The target is acetyl-CoA carboxylase from Lactobacillaceae.

Target sequence: MNNDLKLILTRLQQHFQPRRNTRYWVQIVLDPYDHAFNFFFNQQKRQQRLKSIPLHTITGIDLAALEKIVVALQARFQFTIDYVGFTGLRWPQAQTLIQRKKFWEE

Starting antibody Fv, numbered sequentially along each chain: VH: QVKLVQSGAEVKKPGASVKVSCKASGYSIFFAGIAWVRQAPGQGLEWIGEIYLINGKINYAQKFQGRATMTADTSTSTVYMELSSLRSEDTAVYYCARDRNSRGGMDVWGQGTTVTVSS VL: DIQMTQSPSSLSASVGDRVTITCQASQDIDDWLNWYQQKPGKAPKLLIYYASELASGVPSRFSGSGSGTDYTFTISSLQPEDIATYYCQQADSDPLTFGGGTKVEIK

Here is the predicted structure of the unmutated complex.
Amino acid sequence: MNNDLKLILTRLQQHFQPRRNTRYWVQIVLDPYDHAFNFFFNQQKRQQRLKSIPLHTITGIDLAALEKIVVALQARFQFTIDYVGFTGLRWPQAQTLIQRKKFWEE
Amino acid sequence: QVKLVQSGAEVKKPGASVKVSCKASGYSIFFAGIAWVRQAPGQGLEWIGEIYLINGKINYAQKFQGRATMTADTSTSTVYMELSSLRSEDTAVYYCARDRNSRGGMDVWGQGTTVTVSS
Amino acid sequence: DIQMTQSPSSLSASVGDRVTITCQASQDIDDWLNWYQQKPGKAPKLLIYYASELASGVPSRFSGSGSGTDYTFTISSLQPEDIATYYCQQADSDPLTFGGGTKVEIK
């Protein structure tokens, strides 16, 4: 298993406490200046403040490598992934836009 | 494809126990819950409880506390539910379901396991 | 425990009719309400979650609405394959609870 993937999953396990009436999602933020992908775990009850927990930051990889990590994450967890800073970018292998999609879609 | 496959039908006497298995295939269940829901003949749906593999958390409905035991084997992606001290009113079809919590409810169901309790 | 009161317990309608089923929770469940379809001899199938979100692969004639304690499930144009029992289910708090079901038949 990729080390970045292992770290993200381990930190998700540490912070995910399954609760009713709470939304959970993962957010990936592209930092173009540092060439970094910042991963956050977000949770929110309706009408309460968003709780955002940093999971991991990956540097020194391209979109092809990120694509592999995202595919592996989606195979293992049941959270929607939200993308910030990826406007207009495409996954190199899938050739689809990088954007939020509903996690149960095939 | 996502699939939950349950063990076969059981016939039991009052006072016995039954253990039903639920094996996930084609999809990871680590970040999802596995709920157990039963349905007596001609009746509605009744939630027994739920196990989360990510942290081992188990929640039972109060009615089943002390009689139901849920366990998991993560190496085989299999969850078990054992119900002890069986009575005739425990006769039902027992379903497992993947519970996606806030993002999708119980979106994948096993085929059901018929448990018959008769003297 | 949150009680879910579902109405009606059964109904008959013609193909093409609009069908409406209601579900009332004993307390505010903050839109954490799911709808399931169950055909005889089969496991339930998720249709709607979070009050109004259509599950993957579910036809658009199915919809859900409501808030607070009062929720509604609608089939905009009843089809022969929609003969089933429909259940609401609250997902706000444990223990998870279901409505009593609504059996839908074709006239």

All structures and outcomes here are computational predictions and have not been tested experimentally.

The first variant carries heavy-chain I54->T, at a residue that rests against target Q13, F16 and P18. Relative to the starting design, the mutation greatly weakens the predicted association. No reliable bound structure emerges, but the smaller, more polar threonine probably covers this patch less well than isoleucine. The starting design remains the current lead.

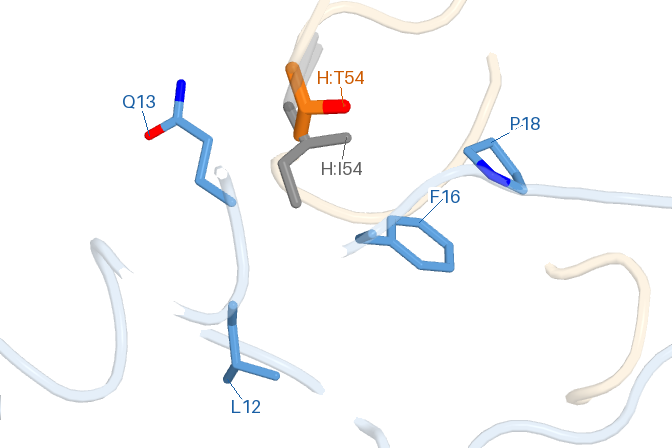
Heavy-chain I54->T beside target L12, Q13, F16 and P18, with the old side chain in gray, the new one in orange and target residues in blue. The close-ups each come from a single predicted structure, whose polar contacts are dashed; the text counts only contacts that most of the models share.

Heavy-chain S102->Y is paired with light-chain W32->H. The serine hydrogen-bonds to the backbone of target T22, and the tryptophan lies along target N21, T22 and R23. For predicted binding, the pair is strongly detrimental and is dropped. The antibody cannot be placed with confidence. Crowding by tyrosine, loss of the broad tryptophan surface, or both could be responsible.

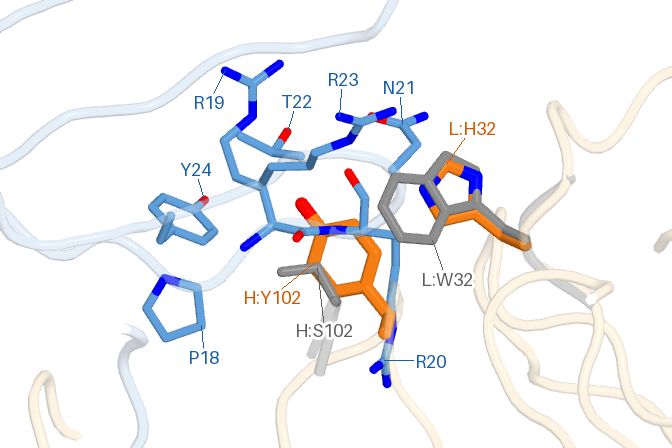
Heavy-chain S102->Y and light-chain W32->H, overlaid on the earlier pose, with target P18 through Y24.

Light-chain L54->R changes a CDR-L2 residue that only grazes target W104. It makes for an essentially unchanged binder in the prediction and is not kept. The arginine finds no lasting contact, and heavy-chain F31 loses its packing against target R76. The mutated position seems too peripheral to matter much.

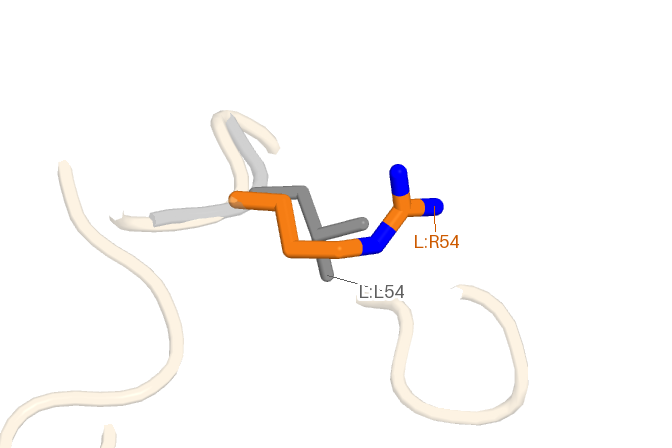
Light-chain L54->R, with no target residue near enough to be drawn.

The next variant combines heavy-chain F31->Y with light-chain Y49->I. The phenylalanine sits among target L9, L12, R76, F77 and F79, while the framework tyrosine leans on target W104. Together the mutations push predicted binding downward and are discarded. The resulting pose is uncertain. A hydroxyl may be costly to bury in the largely nonpolar pocket, although the lost light-chain ring could also account for the decline.

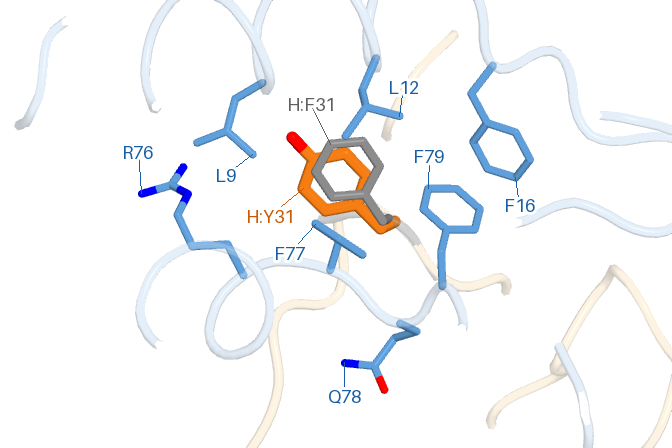
Heavy-chain F31->Y among target L9, L12, F16, R76, F77 and F79.

Heavy-chain Y52->L replaces a CDR-H2 ring that lies against target P18. Compared with the current lead, it sharply weakens the modelled association, so tyrosine stays. The variant has no well-defined binding mode. Aromatic faces stack favorably on proline, an arrangement that a branched leucine probably cannot reproduce.

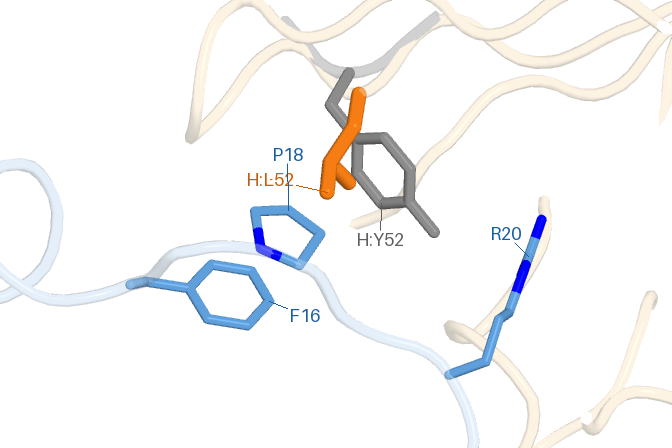
Heavy-chain Y52->L, overlaid on the earlier pose, with target F16, P18 and R20.

Heavy-chain S102->R alters, this time alone, the serine bonded to the backbone of target T22. For computed binding, the mutation is severely detrimental and is set aside. New contacts cannot be assigned reliably. A long, charged side chain may fit poorly here, particularly near target R19, R20 and R23, which are also positive.

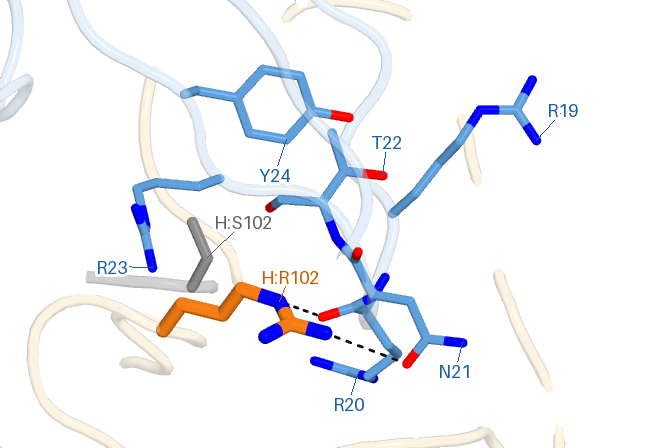
Heavy-chain S102->R beside target R19 through Y24.

Heavy-chain Y27->Q exchanges a CDR-H1 residue in contact with target Q78. It makes for a better predicted binder, and this variant becomes the current lead. The glutamine forms a hydrogen bond to the backbone of target Q74. Its flexible amide probably suits the exposed backbone near the end of this target helix better than the rigid ring does.

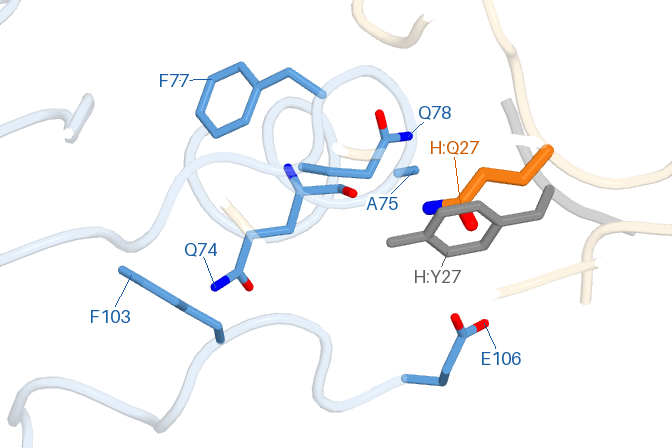
Heavy-chain Y27->Q with target Q74, A75, F77 and Q78.

On that background, heavy-chain E50->Y replaces a glutamate that forms a salt bridge with target R20. The mutation moves expected binding downward and is not retained. Tyrosine makes only glancing contact with the arginine, and light-chain W32 no longer packs against target T22 and R23. The charge pair may therefore both attract this target loop and hold it in place for the light chain.

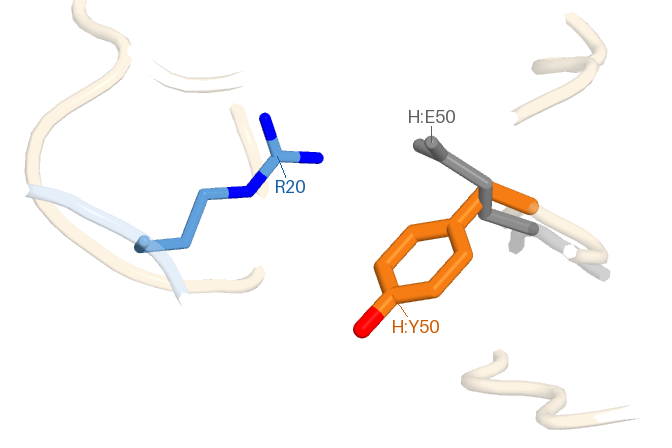
Heavy-chain E50->Y next to target R20.

Heavy-chain N55->I and G104->M are introduced together. The asparagine brushes target F16, Q17 and P18, whereas the glycine has no stable target contact. Relative to the current lead, the pair greatly weakens the predicted association and is dropped. No dependable pose is available to show why. Isoleucine may suit the nearby polar backbone poorly, or methionine may disturb a CDR-H3 shape that requires glycine.

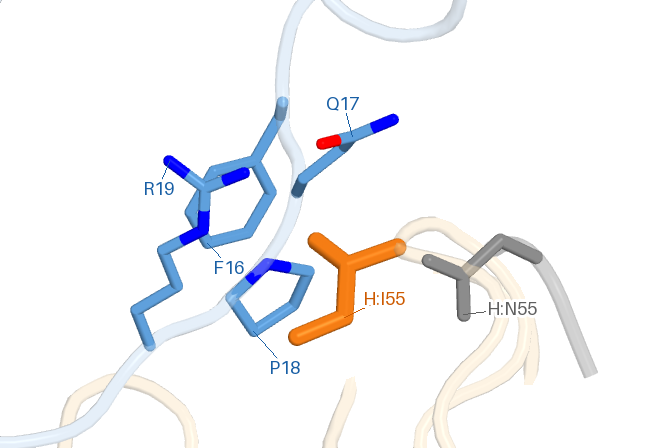
Heavy-chain N55->I, overlaid on the earlier pose, with target F16 through R19.

Light-chain S56->Q lengthens a side chain that, in the current lead, just reaches target W104. For modelled binding, the mutation is about neutral, and serine is kept. The glutamine makes no persistent contact with the target, which suggests that little is at stake at this edge of the interface.

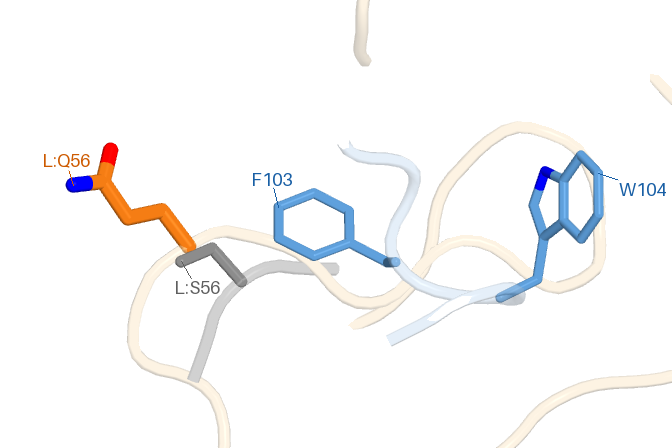
Light-chain S56->Q near target F103 and W104.

Heavy-chain A32->S adds a hydroxyl to a residue in marginal contact with target Q78. The result is predicted to be a better binder and becomes the current lead. The serine itself still only skims Q78. Elsewhere, heavy-chain N101 gains packing against target F16 but loses its bond to the backbone of target R19, light-chain S56 bonds to the backbone of target E106, and the heavy-chain S28 backbone releases target Q78. A small repositioning may underlie the gain, but the contacts do not clearly explain it.

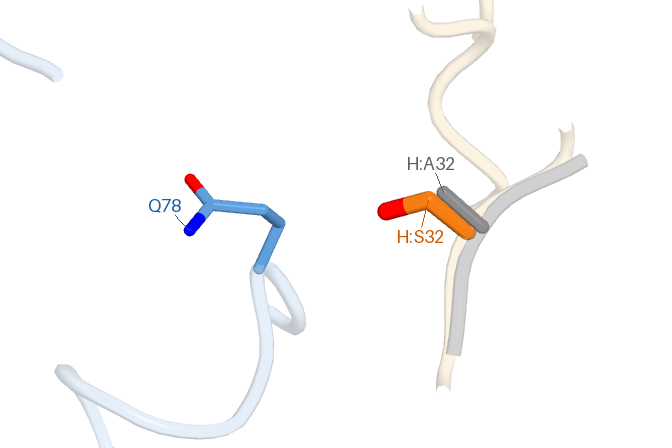
Heavy-chain A32->S beside target Q78.

Heavy-chain S102->I revisits the CDR-H3 serine, which now lightly contacts target R23, Y24, Q78 and T80. The mutation pushes predicted binding downward and is not carried forward. Isoleucine does pack against target F79, but heavy-chain N101 loses its packing with target F16, and the backbone bond between heavy-chain S28 and target A75 disappears. Extra bulk probably displaces neighboring contacts, consistent with the tyrosine and arginine variants at this position.

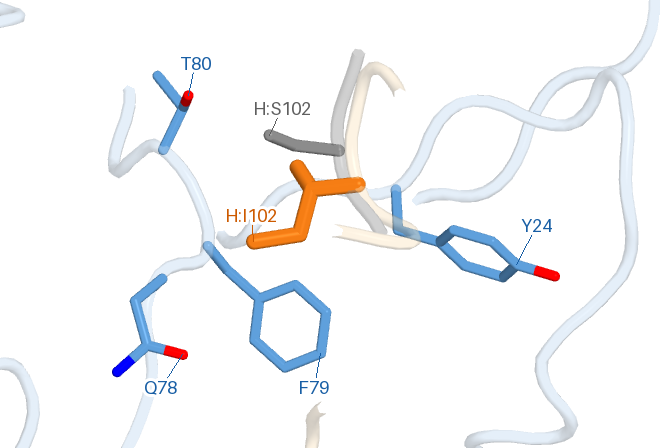
Heavy-chain S102->I with target Y24, Q78, F79 and T80.

Heavy-chain N55->R and R100->N change residues that sit at the fringes of target P18 and E106, respectively. Compared with the current lead, the pair strengthens the computed association, and both mutations are adopted. The new arginine hydrogen-bonds to the backbone of target Q13, Q14 and F16 and lies against Q17, while the new asparagine meets target Q78. Heavy-chain Q27 also engages target F77, and the heavy-chain F31 backbone bonds to target Q78. In exchange, heavy-chain F31, I54 and R98 lose packing with target L9, P18 and Q78, respectively. Arginine is well suited to the free carbonyls at a helix end, which may help here, but the two mutations' contributions cannot be separated.

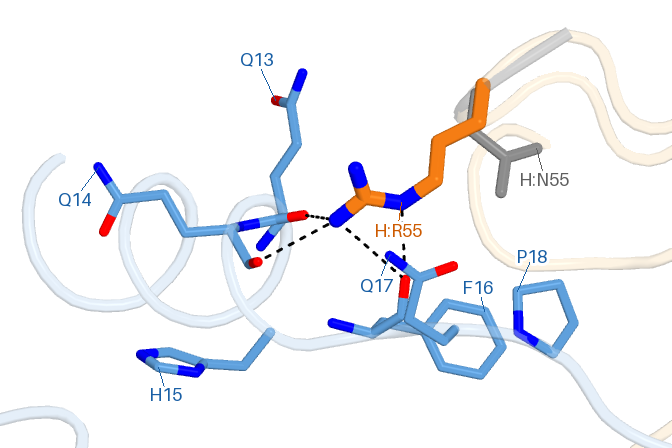
Heavy-chain N55->R alongside target Q13 through P18.

Heavy-chain G105->A is combined with light-chain A91->S. The glycine has no consistent target partner, and the alanine grazes target R20 and N21. The pair leaves predicted binding about where it was and is not kept. Neither position changes its own contacts. Heavy-chain S102 takes over from heavy-chain R103 in making a backbone bond to target R23, and some packing is added at target Q78 and T80, apparently with no net benefit.

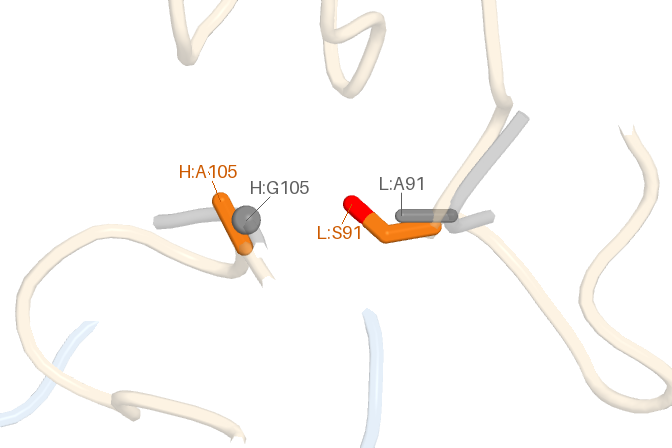
Light-chain A91->S and heavy-chain G105->A, with no target residue near enough to be drawn.

Light-chain E53->D shortens an acidic side chain that now forms a salt bridge with target R23. Relative to the current lead, it does not appreciably alter the predicted association, and glutamate stays. Aspartate makes the same salt bridge, so this site appears to accept either length.

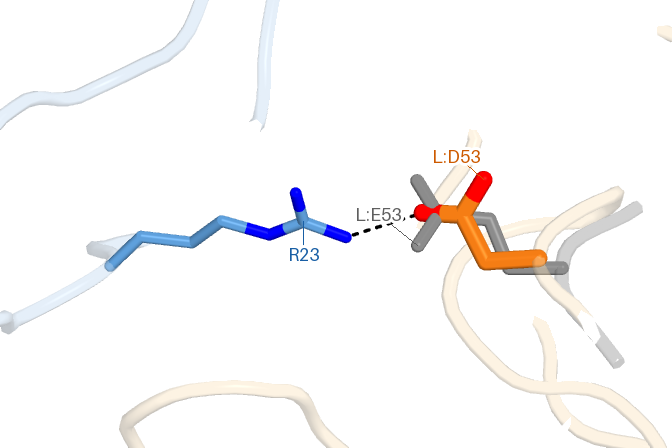
Light-chain E53->D next to target R23.

Another variant joins heavy-chain S32->H with light-chain L96->R. The serine by now hydrogen-bonds to target Q78, and the leucine rests against target R20. For expected binding, the combination is strongly detrimental and is discarded. Its bound arrangement is unresolved. Histidine may be too large for a site that accepts alanine and serine, and the added arginine may repel target R20; either could be the cause.

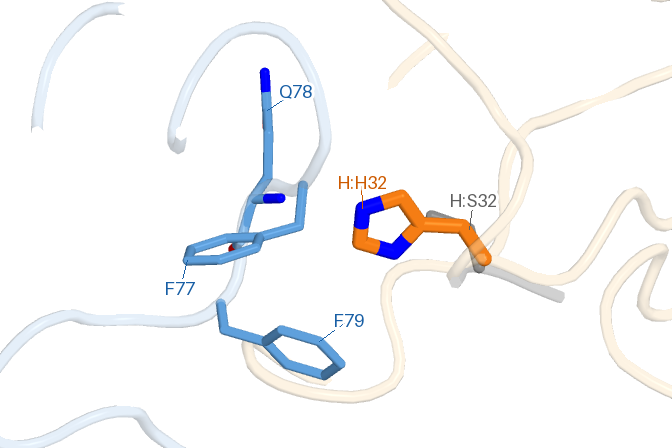
Heavy-chain S32->H beside target F77, Q78 and F79.

Heavy-chain K57->T and R103->L replace a lysine that hydrogen-bonds to the backbone of target P18 and an arginine whose own backbone bonds to target R23. The pair makes for a better predicted binder and is carried forward. Threonine has no stable target contact, and leucine only brushes R23. However, heavy-chain F31 and R98 regain packing with target L9 and Q78, respectively, and the heavy-chain S102 backbone bonds to target R23. Heavy-chain R55 gives up its contacts with target Q14 and Q17, and heavy-chain N101 its bond to target Q78. Removing positive charge near an arginine-rich target loop is a plausible explanation, though neither mutation can be credited individually.

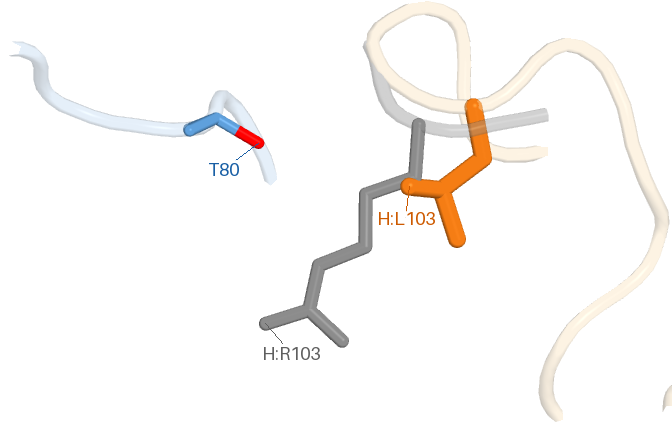
Heavy-chain R103->L near target T80.

This variant is the best overall and is predicted to bind far better than the starting design. It carries heavy-chain Y27->Q, A32->S, N55->R, K57->T, R100->N and R103->L, with the light chain unchanged.

Final sequence: VH: QVKLVQSGAEVKKPGASVKVSCKASGQSIFFSGIAWVRQAPGQGLEWIGEIYLIRGTINYAQKFQGRATMTADTSTSTVYMELSSLRSEDTAVYYCARDNNSLGGMDVWGQGTTVTVSS VL: DIQMTQSPSSLSASVGDRVTITCQASQDIDDWLNWYQQKPGKAPKLLIYYASELASGVPSRFSGSGSGTDYTFTISSLQPEDIATYYCQQADSDPLTFGGGTKVEIK

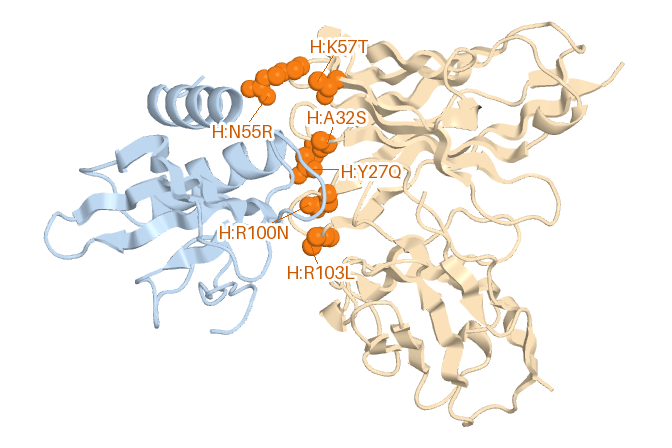
The whole final complex, with the target in pale blue, the binder in pale orange and side chains that differ from the start as orange spheres.

Against this target, the predictions favor nonpolar and aromatic anchors. Heavy-chain F31 occupies the pocket lined by target L9, L12, F16, F77 and F79, heavy-chain I54 covers target Q13 and F16, and heavy-chain Y52 presents a ring to target P18. Light-chain W32 and Y50 add aromatic surface around target R23 and W104. Of these, the preferences for heavy-chain I54 and Y52 are the clearest, since each was changed alone.

They also favor acidic partners for the target's arginines. Heavy-chain E50 and D99 and light-chain D94 surround target R20, with nonpolar light-chain L96 alongside, and light-chain D31 pairs with target R46. At the target's helix ends, the preferred designs offer flexible hydrogen-bond donors, namely heavy-chain Q27 and, as part of a paired change, heavy-chain R55. Small, polar serine is favored at heavy-chain positions 32 and 102, close to target Q78 through T80.

The predictions argue against bulk at heavy-chain 102 and against giving up the acid at heavy-chain 50, the ring at 52 or the hydrophobic surface at 54. More tentatively, they discourage positive charge close to target R19 through R23. The substitutions tried at light-chain 53, 54 and 56 make little difference to predicted binding.